# A minibinder against EspC, step by step

Our starting design was a 73-residue, three-helix minibinder that laid its first two helices against a helical surface of its target, the excreted virulence factor EspC from Cellulomonas sp. SLBN-39. Nothing was measured at the bench: all structures and effects on binding were computed.

Target: MVSTPSTHPPDSSEAFERLLEDRGRALDAAGDTDGAGGLSSVRGLIWYAKGHEGVISATRAYTFASHRAEAYEQEADLYAHAGDVAREQVARRAAAAIRDVMAEGLGG

Starting binder: MSEVSEQIARGIVEFYRENADLPSAPRMLRDFVDGILEHLRSLISDDEAYERFAERVREVAEQVIDAYEAARR

Here is the predicted structure of the unmutated complex.
Amino acid sequence: MVSTPSTHPPDSSEAFERLLEDRGRALDAAGDTDGAGGLSSVRGLIWYAKGHEGVISATRAYTFASHRAEAYEQEADLYAHAGDVAREQVARRAAAAIRDVMAEGLGG
Amino acid sequence: MSEVSEQIARGIVEFYRENADLPSAPRMLRDFVDGILEHLRSLISDDEAYERFAERVREVAEQVIDAYEAARR
Repeated sequence: MVSTPSTHPPDSSEAFERLLEDRGRALDAAGDTDGAGGLSSVRGLIWYAKGHEGVISATRAYTFASHRAEAYEQEADLYAHAGDVAREQVARRAAAAIRDVMAEGLGG
Repeated sequence: MSEVSEQIARGIVEFYRENADLPSAPRMLRDFVDGILEHLRSLISDDEAYERFAERVREVAEQVIDAYEAARR
């Protein structure tokens, strides 16, 4: 069934956190542990921010996710320059998973 | 200590417990910790203090993994 959010983002990060968890478990079950790891890192970032701020808005959670994806992409570029293809690919899959879940949350 | 490290240790234990049935649980926890440390970097301006704290957080994560492995044996 179609989940149609309002014209505004949800007030809190909880819906996005649930999506990260569900998609992380799905990626892990499908063998994409690198993608699942990327989602877990976003969860850790949000979890810790909530510890200091209480409630985190959905917008702020998406900002954290975007920042995390960018950090992975920068790491991947460094690994590529160092010739470490394995670690480059790990970081790229992590970033891709984050961006996919963000797009799903915003579009859904 | 009722410092950040005790709170982080509880979060690490809770996260690991939720995922402990998964073969990838240690990897997932290490990534979860990386996310915590990313946010922590924005809260600690002193690079040396950050690095010392980050090392302790990673140690706690490994201790939690080891404790769950020991309990399963």

The binder's F32, I36 and H39 covered a largely nonpolar patch around target G44, L45, W47 and Y48, with salt bridges nearby. Each step was built on the best design so far, the current lead, and compared with it.

## L22Q and R27L

The binder's loop residue L22 grazed target D28, and R27 in helix 2 formed a salt bridge with target D34. Predicted affinity after these substitutions turned out essentially unchanged, so neither was kept. Q22 rested against target R25, while L27 had no steady partner. Either the bridge mattered little or new contacts around the loop offset its loss.

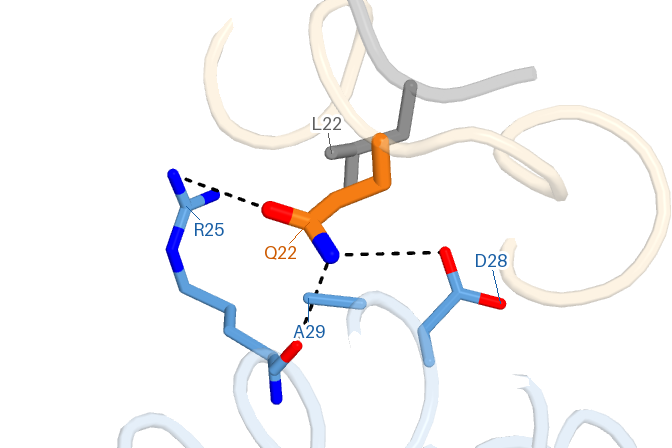
L22Q near target R25, D28 and A29, with the old side chain gray, the new one orange and target residues blue. Here and below, any dashes link polar atoms that lie close in one sampled model; only those that persist from model to model count as bonds in the text.

## N19A and S24G

N19 in the binder's first helix brushed target R25, and S24 in the loop hydrogen-bonded to target D28. For modelled binding, the pair was neutral, and the current lead stood. A19 still brushed R25, and G24 bonded to D28 through backbone, suggesting that the serine hydroxyl was dispensable.

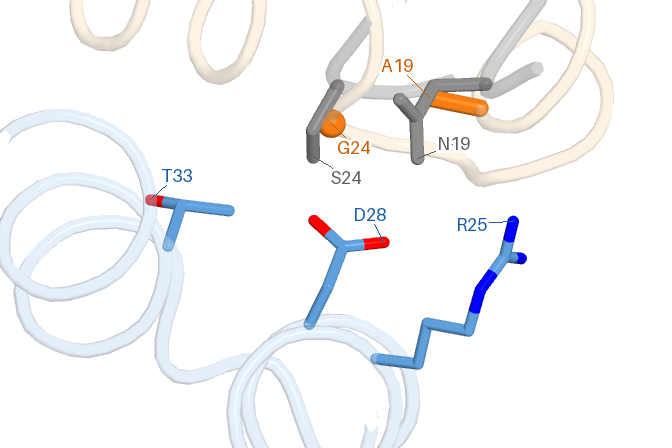
S24G and N19A with target R25, D28 and T33.

## Q7I and F32I

Binder Q7 in helix 1 leaned on target W47, while F32 in helix 2 covered target R43, G44 and W47. After these substitutions, the target was predicted to be bound far worse than by the current lead. No reliable pose emerged. Branched isoleucine may have been a poor replacement for a flat ring, though Q7I could have contributed.

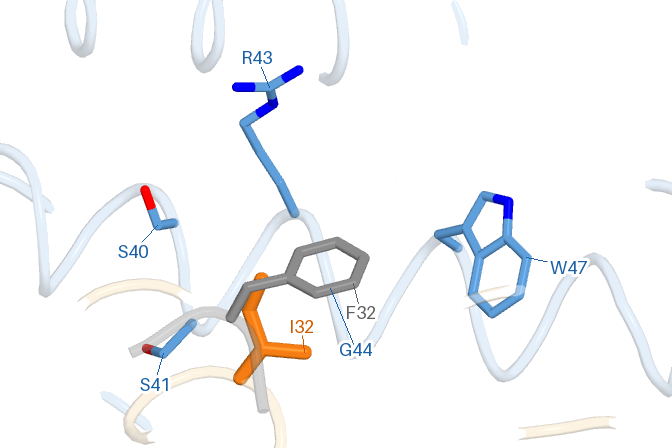
F32I with target S40, S41, R43, G44 and W47.

## V4L and S24P

V4, near the binder's amino terminus, touched target Y48, and S24 bonded to target D28. Computed affinity came out far lower, and the binder could not be placed with confidence. Proline lacks an amide hydrogen and restricts the backbone, so it may have disrupted a loop that tolerated glycine, but V4L remained a suspect too.

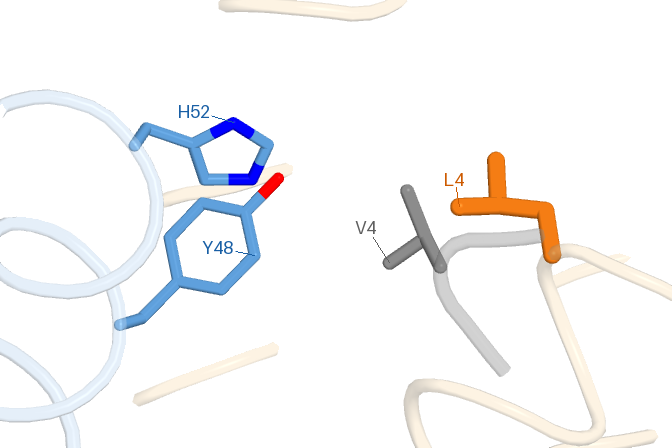
V4L with target Y48 and H52.

## V4L and I36F

Here V4L, beside target Y48, came with a substitution at binder I36, which sat in helix 2 against target G44, W47 and Y48. As far as predicted binding went, this was severely detrimental. Both new residues kept their partners, but binder E38 lost target L45 and binder L43 lost target H52. Extra bulk may have pushed helix 2 outward.

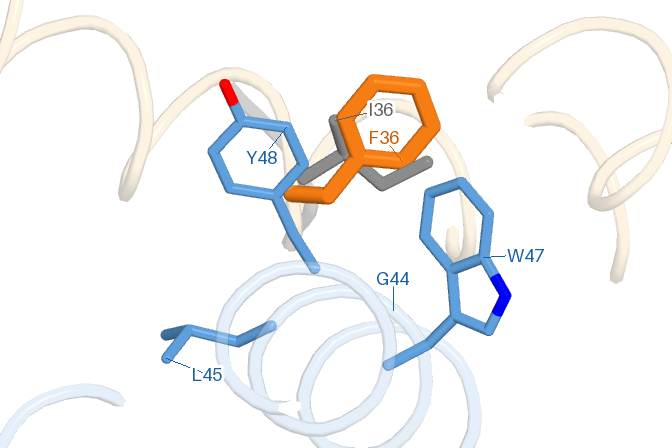
I36F with target G44, L45, W47 and Y48.

## M1S and N19H

The binder's terminal M1 had no lasting contact, and N19 only skimmed target R25. With these substitutions, the target was expected to be bound better, and this became the current lead. S1 stayed free, while H19 hydrogen-bonded to target R43. A neutral histidine can accept a bond from arginine, making it the likelier contributor, though it was not tested alone.

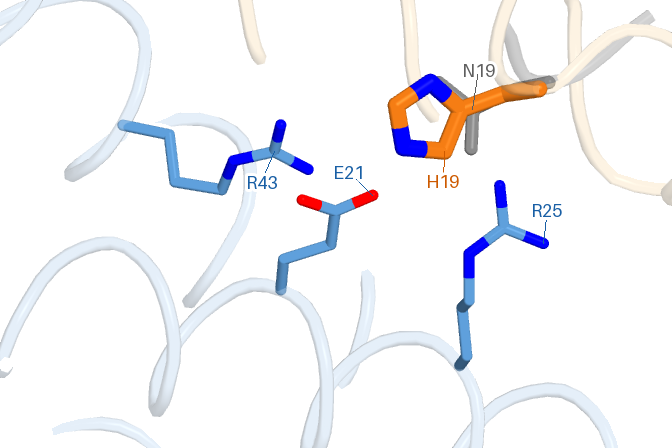
N19H with target E21, R25 and R43.

## S24G and E38S

Binder S24 still bonded to target D28, while E38 in helix 2 lay against target L45 and R68, forming a salt bridge with the latter. Predicted affinity turned out higher, and both substitutions were carried forward. G24 made a backbone bond to D28, binder M28 settled against that aspartate, and S38 touched only R68. Since S24G had been neutral alongside N19A, E38S may have mattered, but its contacts did not explain a gain.

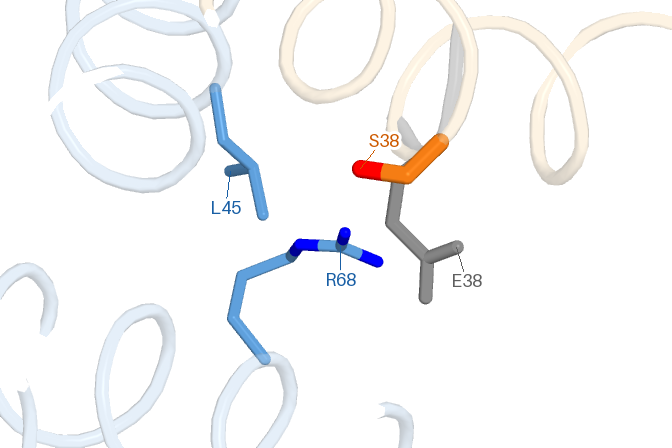
E38S with target L45 and R68.

## I36E and L40E

In the binder's second helix, I36 covered target G44, W47 and Y48, and L40 also met Y48. For computed binding, these substitutions were highly detrimental, leaving no credible pose. Burying two carboxylates against a nonpolar patch probably cost too much in lost hydration.

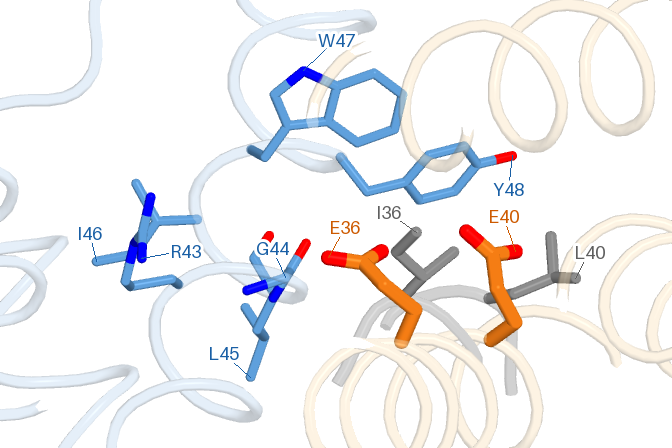
I36E and L40E laid onto the earlier design's pose, with target R43, G44, L45, I46, W47 and Y48.

## R27L and F32S

Binder R27 paired with target D34, and F32 spanned target R43, G44 and W47. Following this step, the target was predicted to be held far more weakly than by the current lead. No trustworthy pose was found. R27L had been tolerated earlier, so the likelier cause was trading the broad ring for a small polar serine.

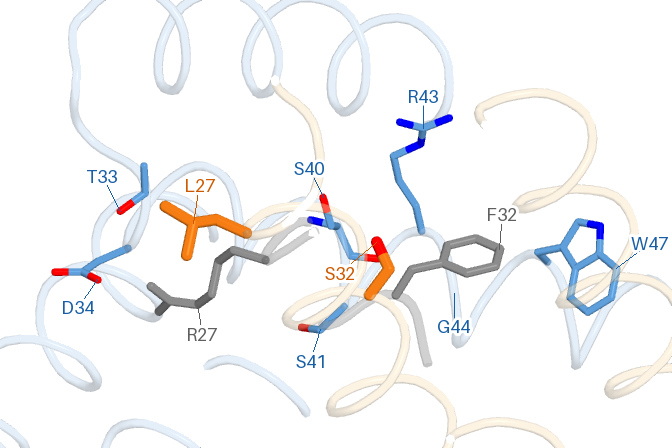
F32S and R27L laid onto the earlier design's pose, with target T33, D34, S40, S41, R43, G44 and W47.

## D31N and H39Y

On binder helix 2, D31 rested on target G37, and H39 nestled among target L45, Y48, A49 and F64. Modelled affinity came out higher, giving a new current lead. Both positions kept those contacts. N31 added a hydrogen bond to target Y72, while Y39 reached target H52 and hydrogen-bonded to target E53. Binder R27 also gained target T33. Tyrosine's longer reach plausibly suited a nonpolar pocket with a polar rim, though either substitution could have supplied the gain.

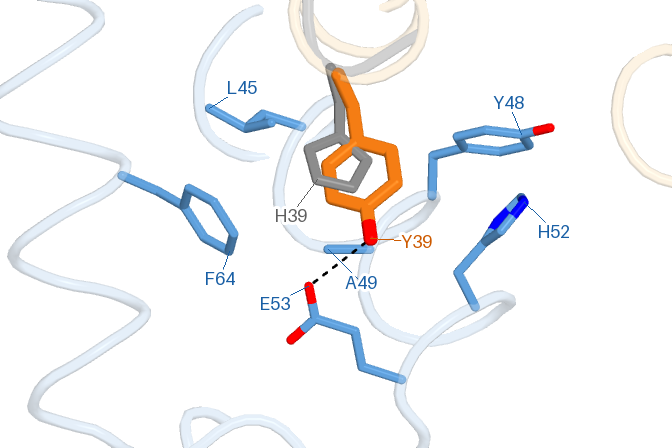
H39Y with target L45, Y48, A49, H52, E53 and F64.

## E18D and R27Y

E18 in binder helix 1 had a backbone hydrogen bond to target R25, and R27 bonded to target T33 and D34. In terms of predicted binding, the pair was neutral and was set aside. D18 preserved the backbone bond, and Y27 lay against target T33 and G37, perhaps replacing polar bonds with comparable packing.

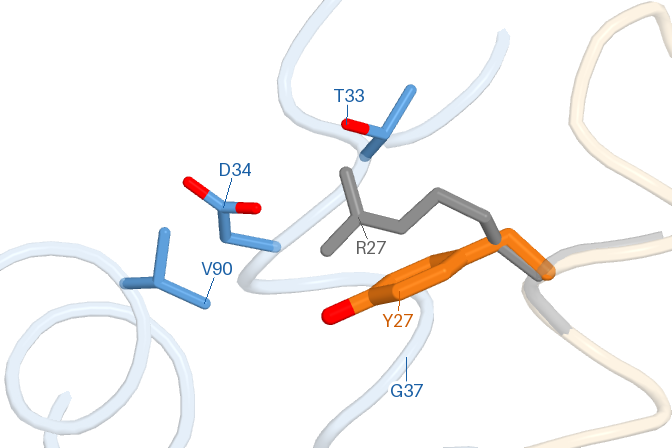
R27Y with target T33, D34, G37 and V90.

## Q7K and V60A

Binder Q7 touched target W47, while V60 in helix 3 had no steady target contact. Afterward, the target was expected to be bound about as well as by the current lead, which stayed. K7 retained W47, added target Y48 and G51, and bonded to the G51 backbone. Those extra contacts brought no evident benefit.

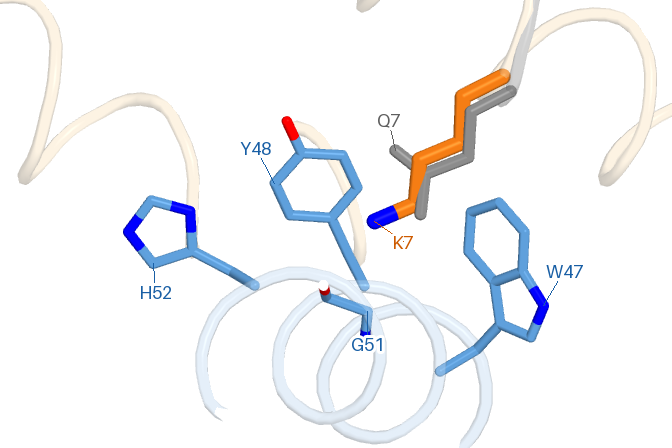
Q7K with target W47, Y48, G51 and H52.

## Q7K and R27Y

This step replaced binder Q7, on target W47, together with R27, on target T33 and D34. Computed affinity was again about unchanged, and neither was kept. K7 met target W47 and G51, and Y27 met target T33 and G37. Both positions seemed tolerant.

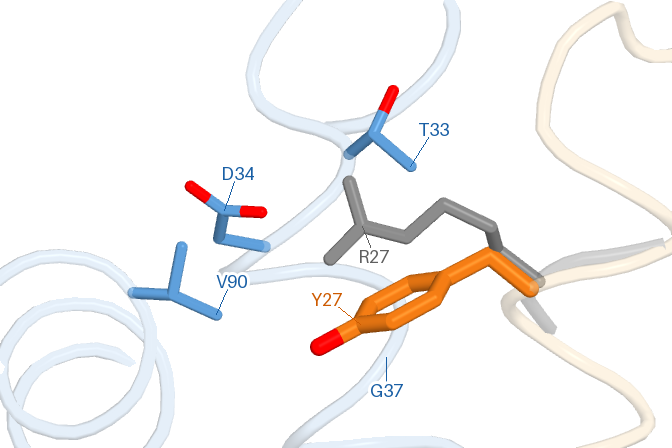
R27Y with target T33, D34, G37 and V90.

## F32Y and Y39S

Binder F32 lay across target R43, G44 and W47, and Y39 filled the pocket running from target L45 to E53. For modelled binding, the combination was strongly detrimental. Y32 kept its partners, but S39 retained only target L45 and Y48, and binder N31 lost its bond to target Y72. The emptied pocket was the probable cause, although the new hydroxyl at 32 might also have hurt.

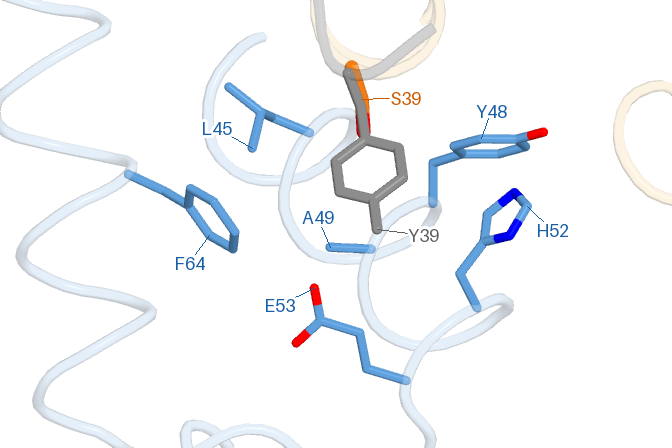
Y39S with target L45, Y48, A49, H52, E53 and F64.

## R17L and S42M

Neither R17 in binder helix 1 nor S42 in helix 2 had a steady target partner. With both replaced, the target was predicted to be bound about equally well, so the current lead remained. L17 stayed clear and M42 just grazed target F64, presumably too lightly to matter.

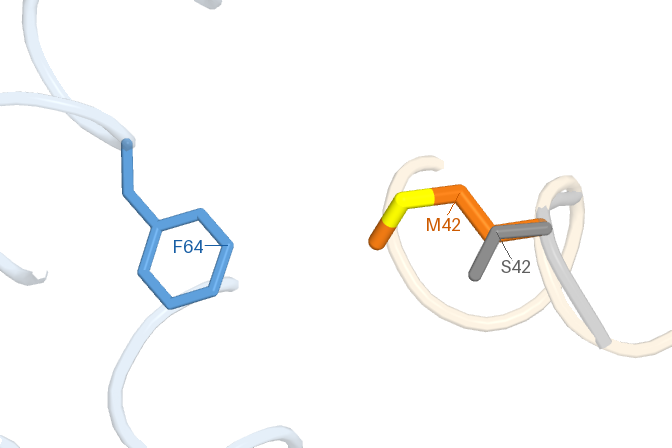
S42M with target F64.

## R27Q and L40Y

Binder R27 engaged target T33 and D34, and L40 leaned on target Y48. Expected affinity turned out much the same, and the pair was dropped. Q27 still touched T33, and Y40 still touched Y48, suggesting that position 40 had room for a ring.

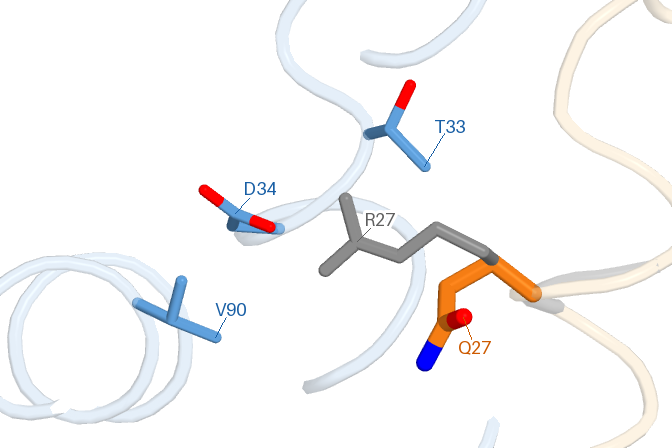
R27Q with target T33, D34 and V90.

## F15L and E18I

In binder helix 1, F15 rested against target R43, and E18 had its backbone bond to target R25. As for predicted binding, this step was very detrimental. Neither new residue held a contact, binder Q7 left target W47, and binder G24 and M28 left target D28. The helix and loop may have shifted, perhaps because leucine could not reproduce an aromatic ring's attraction to arginine, but the two substitutions were not separated.

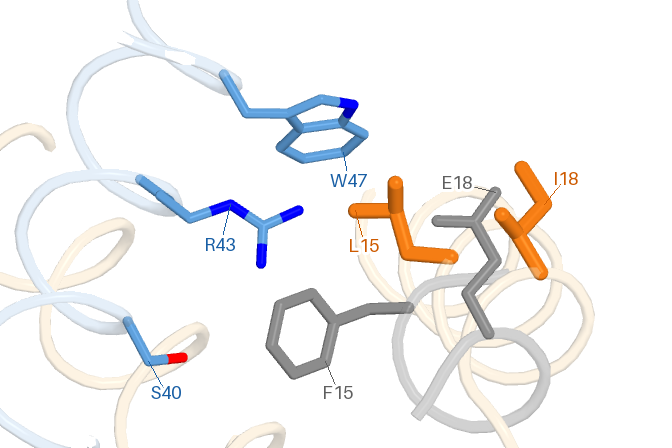
F15L and E18I with target S40, R43 and W47.

## M1S, N19H, S24G, D31N, E38S and H39Y together

The best design carried these six substitutions. It was predicted to bind far better than the start, with a confidently modelled interface.

Final binder: SSEVSEQIARGIVEFYREHADLPGAPRMLRNFVDGILSYLRSLISDDEAYERFAERVREVAEQVIDAYEAARR

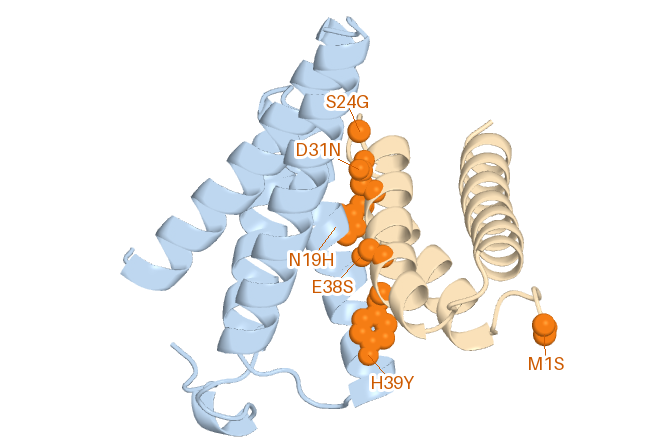
The whole final complex, with the target pale blue, the binder pale orange and side chains that differ from the start as orange spheres.

So what did this target want? The predictions favored a nonpolar face on binder helix 2 over target G44, W47 and Y48: phenylalanine at 32, isoleucine at 36, and leucine or tyrosine at 40. They also favored tyrosine at 39, reaching target E53, and phenylalanine at 15, against target R43. Around that core, the preferred design had hydrogen-bonding H19 and N31 facing target R43 and Y72, and small residues at 24 and 38.

Binder position 27 accepted varied side chains, and the salt bridges at 27 and 38 appeared dispensable. The predictions disfavored designs that removed the ring at 15, 32 or 39, put negative charges at 36 and 40, or paired leucine at 4 with proline at 24 or phenylalanine at 36. Because substitutions always came in pairs, each single-position preference remained an inference.